A tyrosine stands in a loop at one side of the binding site on an allene oxide cyclase barrel-like domain-containing protein from Streptomyces. The site also includes a strand near the end of the target chain, with which a 94-residue minibinder pairs. All structures and binding effects described here come from computation, not experiment, and may be mistaken.

Target sequence: MSDVGGRSCQVIHVESEELTTQCLITIELERGSLTMQSLWSGRTSSLDMAVTGGTGVYGNARGTARYWDIATPDERLRAEILR

Starting binder: MRRAFRRLIRHAREVARRLGGRLYTREEPDALVAIIRAERVTIEMYLRRDRFIVEINRHGGPPRPSYIALAYEGDMLRVEIIAEGLEFPFSFRV

The first variant, H59M, replaces a binder loop histidine that only grazes target Pro73 and Asp74. It is predicted to be tolerated, and the starting design remains the running best. Methionine is equally peripheral, so probably neither side chain contributes much.

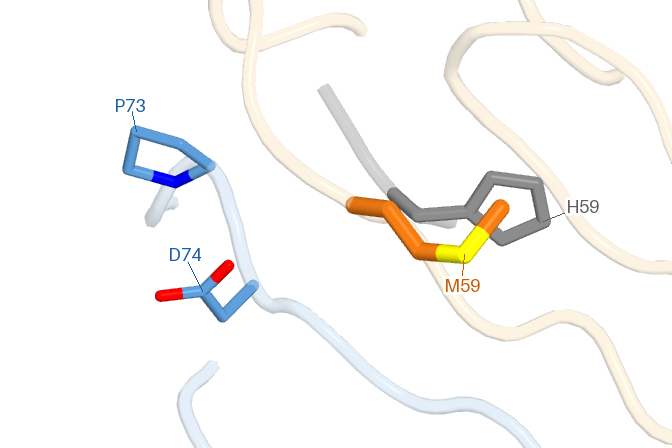
H59M beside target Pro73 and Asp74, with the old side chain gray, the new one orange and target residues blue. In every panel, a dashed line is a polar contact in that particular model; the text follows the consensus of the predictions, so the two can differ.

V54I enlarges a valine in binder strand 4 whose backbone hydrogen-bonds with that of target Ala79. The variant comes out level in the prediction and is set aside. Isoleucine keeps the pairing, as suits another β-branched residue that favors strands.

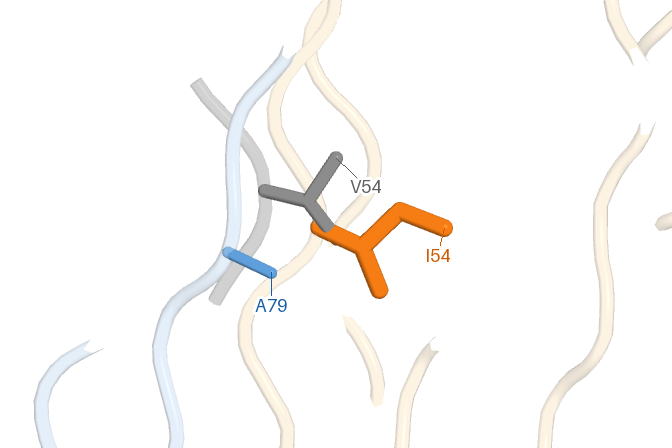
V54I with target Ala79.

In binder strand 1, T25V swaps a hydroxyl for a methyl on a residue with no lasting target contact. Predicted binding is unchanged, and threonine stays. Valine likewise lies away from the interface.

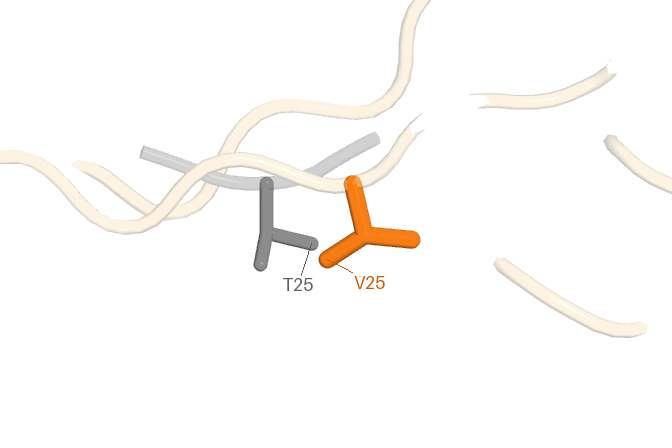
T25V, with no target residue near enough to draw.

S66L alters a binder loop serine whose backbone hydrogen-bonds to target Tyr67 and Glu75. The mutation is predicted to be tolerated but is not adopted. Leucine keeps the bond to Tyr67 and rests against target Glu75 and Leu77. The added packing may simply offset the lost hydrogen bond to Glu75.

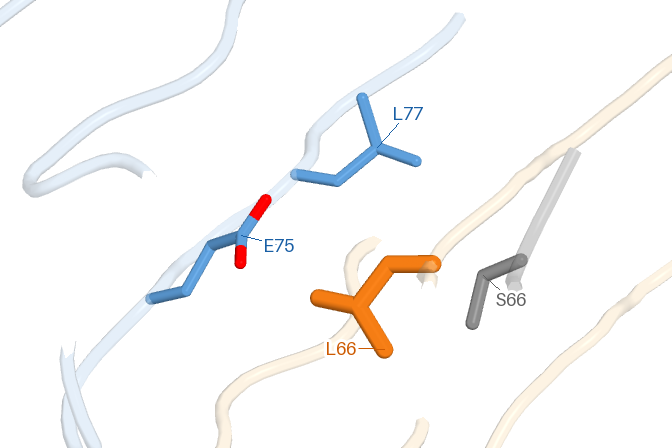
S66L with target Glu75 and Leu77.

I68A trims an isoleucine in binder strand 5 that lies against target Leu77 and Ala79. This variant comes out ahead in the prediction and becomes the running best. Alanine only brushes those residues and target Leu34, while target Arg76 trades a salt bridge with binder Glu55 for a hydrogen bond with binder Asn57. Removing hydrophobic contact is usually costly, so isoleucine may have been crowding the interface, though the contacts alone do not establish this.

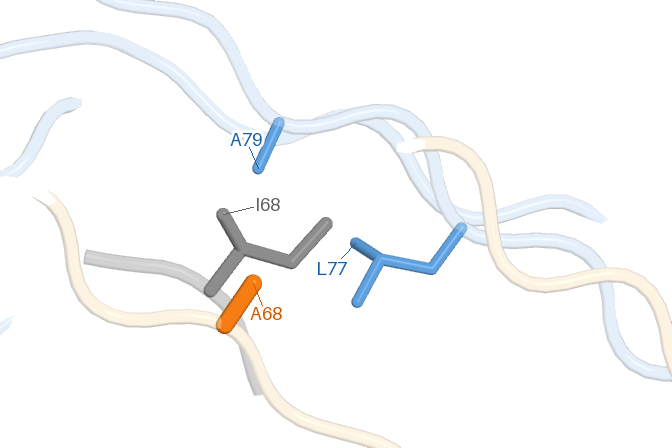
I68A with target Leu77 and Ala79.

I56V shortens a binder strand 4 residue that both pairs with the backbone of target Leu77 and packs against it. The prediction shows no real difference, so isoleucine stays. Valine preserves both interactions, suggesting that the extra carbon is dispensable.

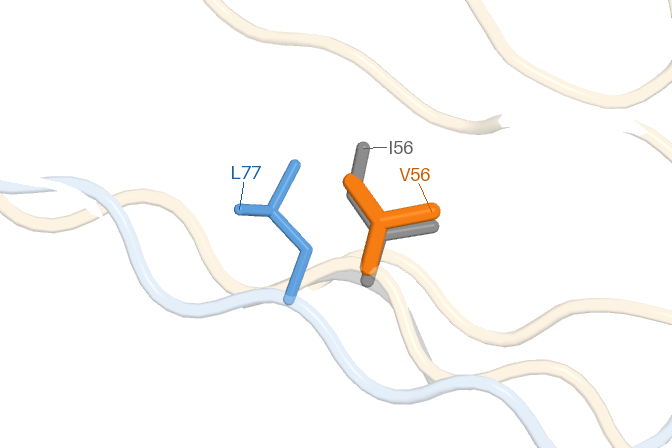
I56V with target Leu77.

R78H replaces an arginine in binder strand 6 that touches target Val57 and sits near the positive charge of target Arg31. It is predicted to improve binding and joins I68A in the running best. Histidine keeps the Val57 contact, and the backbone of binder Val79 gains a hydrogen bond to Arg31. Binder Arg51 and Tyr67 also add packing against target Glu80 and Gly5, respectively. A smaller, mostly neutral side chain probably relieves the repulsion between the arginines.

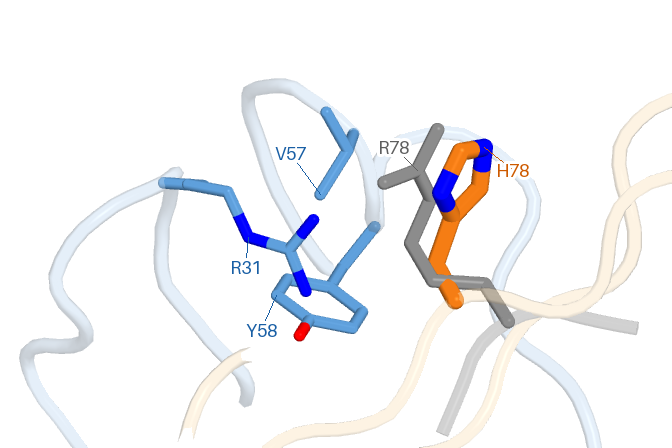
R78H with target Arg31, Val57 and Tyr58.

P89Y puts an aromatic ring in binder strand 7, where proline lightly touches target Glu30 and Arg31. The variant comes out behind in the prediction and is dropped. Tyrosine does lie against Arg31, but contacts shift elsewhere: binder Pro65 leaves target Arg7, and binder Tyr67 exchanges target Val4 for Met36. Proline's compact, rigid shape may help seat the binder.

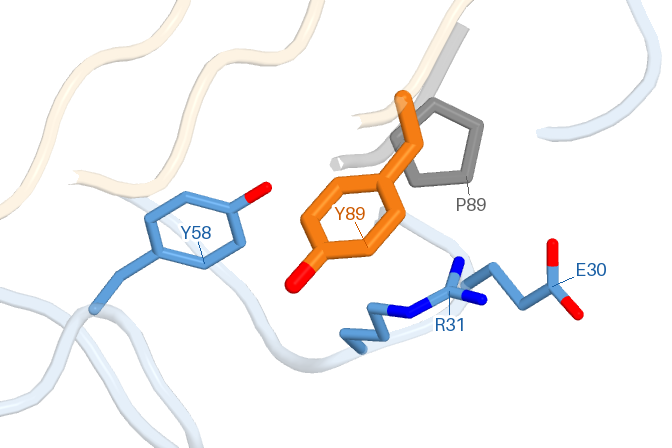
P89Y with target Glu30, Arg31 and Tyr58.

V54R gives a long, charged side chain to the binder position paired with target Ala79. This is predicted to be damaging, and valine is retained. The backbone pairing survives, but binder Pro63 loses contact with target Thr72 and Pro73. Since isoleucine is tolerated here, the position seems to prefer a hydrophobic, β-branched residue.

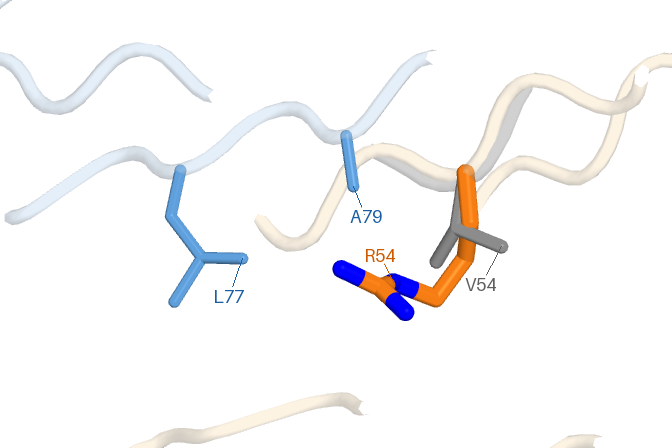
V54R with target Leu77 and Ala79.

E80D shortens a glutamate in binder strand 6. The glutamate touches target Leu29, hydrogen-bonds through its backbone to target Tyr58, and bonds to the backbone of target Glu30, close to that residue's negative charge. The mutation is predicted to be advantageous and is carried forward with I68A and R78H. Aspartate gives up both the bond and the close approach to Glu30, keeps the other contacts, and settles against Tyr58, as does binder His78. Binder Glu87 also gains contacts with Leu29 and the Glu30 backbone. Less repulsion and a closer fit around the tyrosine are plausible reasons.

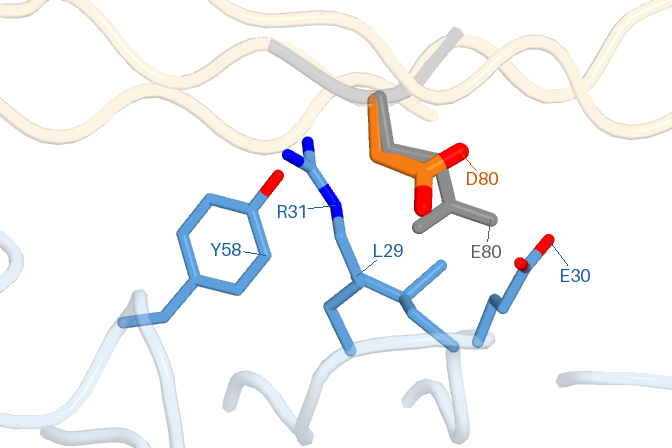
E80D with target Leu29, Glu30, Arg31 and Tyr58.

E87L removes a carboxylate from binder strand 7, where glutamate lies against target Leu29 and Glu30 and bonds to the latter's backbone despite their like charges. It comes out even with the running best in the prediction and is not kept. Leucine merely skims Leu29, while binder Asp80 gains a salt bridge to target Arg31. The better electrostatics may be cancelled by the lost contacts.

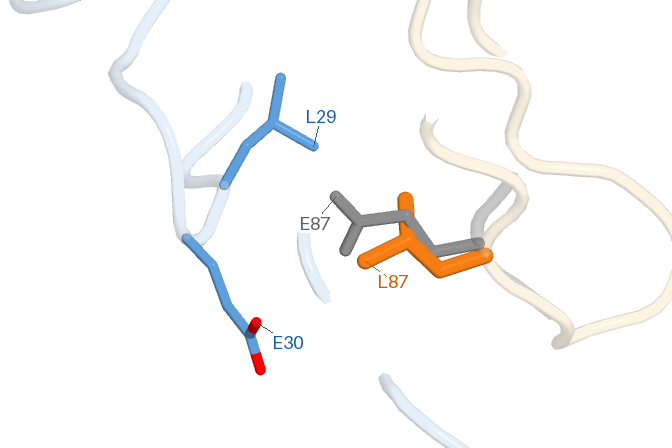
E87L with target Leu29 and Glu30.

P63Y replaces a binder loop proline resting on target Thr72 and Pro73. The change is predicted to be tolerated, leaving the running best as it is. Tyrosine hydrogen-bonds to target Arg7 and Glu75 and contacts Ala71 and Thr72, while binder Pro65 loses its contact with Arg7. The new bonds may do no more than repay the cost of displacing water and loosening the loop.

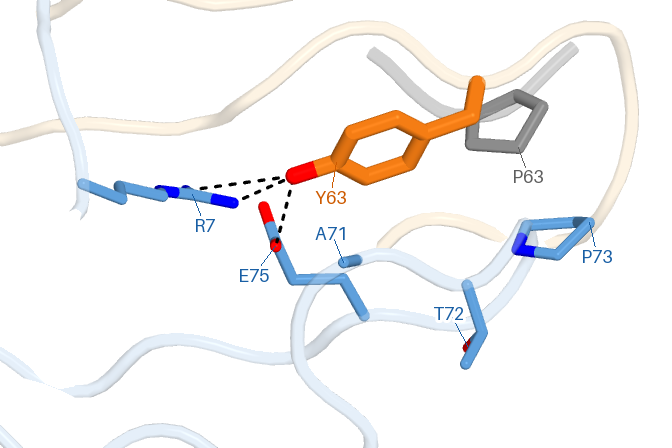
P63Y with target Arg7, Ala71, Thr72, Pro73 and Glu75.

F52M exchanges a ring for a flexible chain in binder strand 4, at a residue paired with the backbone of target Ile81. Predicted binding holds steady, and phenylalanine stays. Methionine pairs in the same way, consistent with a contact made by the main chain.

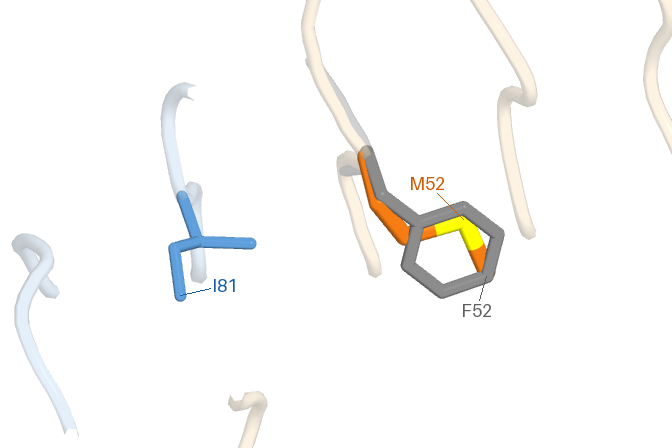
F52M with target Ile81.

In binder strand 7, F90I changes a phenylalanine whose backbone hydrogen-bonds to target Arg31. The variant is neither ahead nor behind in the prediction and is set aside. Isoleucine keeps that bond, which evidently needs no aromatic ring. Binder Asp80 gains a salt bridge to Arg31, perhaps balanced by binder Val79 losing its bond to target Tyr58.

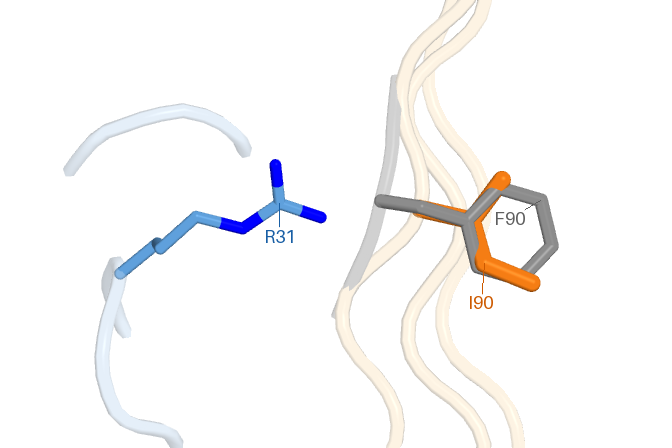
F90I with target Arg31.

I56E introduces a charge where the binder's isoleucine pairs with and leans on target Leu77. It is predicted to be tolerated, without displacing the running best. Glutamate maintains both interactions, possibly packing through its methylene groups. With valine also accepted, this position appears undemanding about its side chain.

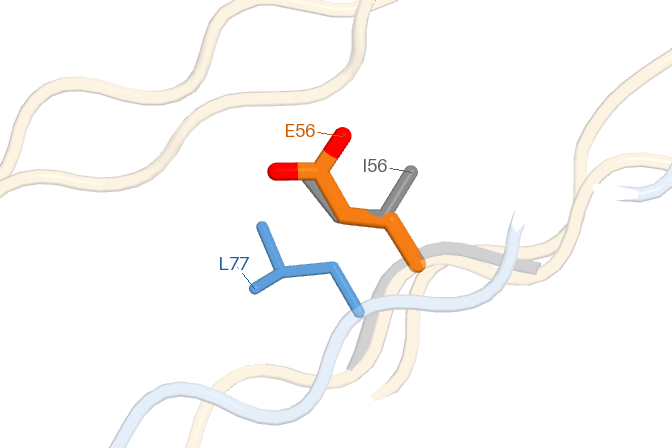
I56E with target Leu77.

R58W replaces an arginine at the end of binder strand 4 that hydrogen-bonds to the backbone of target Pro73, lies along Asp74 and Glu75, and pairs with the Glu75 backbone. The mutation is predicted to impair binding and is discarded. Tryptophan holds only the Glu75 contacts, and the adjoining binder loop loses hydrogen bonds from Gly60 to target Asp74 and from Ser66 to target Arg7. A flexible, positive hydrogen-bond donor probably suits this acidic target loop better than a bulky ring.

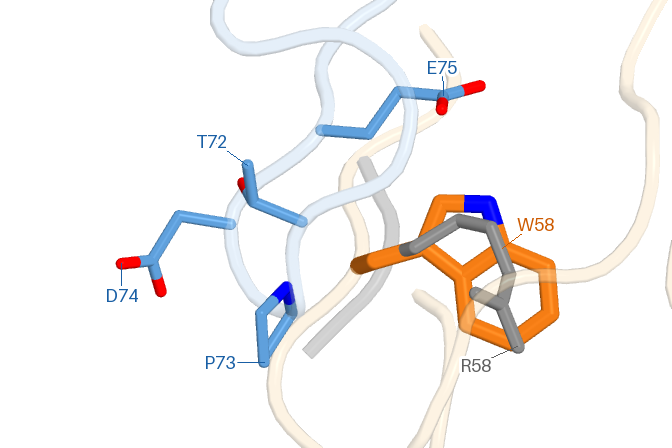
R58W with target Thr72, Pro73, Asp74 and Glu75.

The best design overall combines I68A, R78H and E80D. It comes out far ahead of the start in the prediction, with a confidently modelled interface.

Final binder: MRRAFRRLIRHAREVARRLGGRLYTREEPDALVAIIRAERVTIEMYLRRDRFIVEINRHGGPPRPSYAALAYEGDMLHVDIIAEGLEFPFSFRV

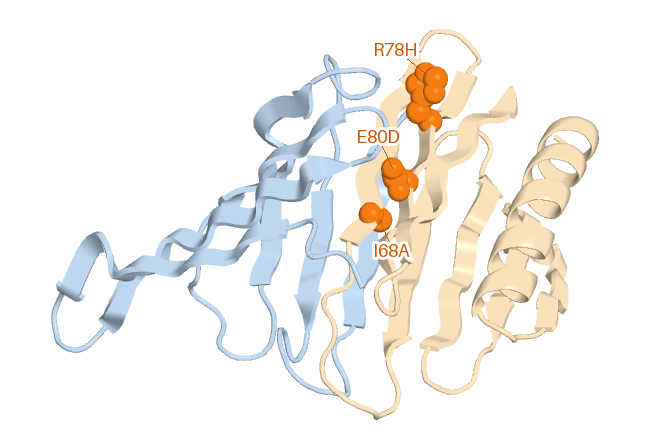
The whole final complex, with the target pale blue, the binder pale orange and the side chains changed by I68A, R78H and E80D as orange spheres.

Against this target, the predictions favor a binder that pairs its backbone, through positions 50, 52, 54, 56 and 58, with the target stretch from Arg83 back to Glu75. Alongside that pairing, binder Arg51 and Glu55 form salt bridges with target Glu80 and Arg78. Binder positions 52 and 56 accept the substitutions tried, whereas 54 does best with a β-branched hydrophobic residue and 58 with arginine. Position 68, facing target Leu77 and Ala79, is better small.

Around target Tyr58, Glu30 and Arg31, the predictions favor compact binder residues: histidine at 78, aspartate at 80 and proline at 89. They argue against long side chains at 78 and 80 that carry a like charge toward the target, and against arginine at 54, tryptophan at 58 and tyrosine at 89. Extra contacts from binder loop positions 63 and 66 bring no predicted gain, and every mutation that does bring one makes a side chain smaller.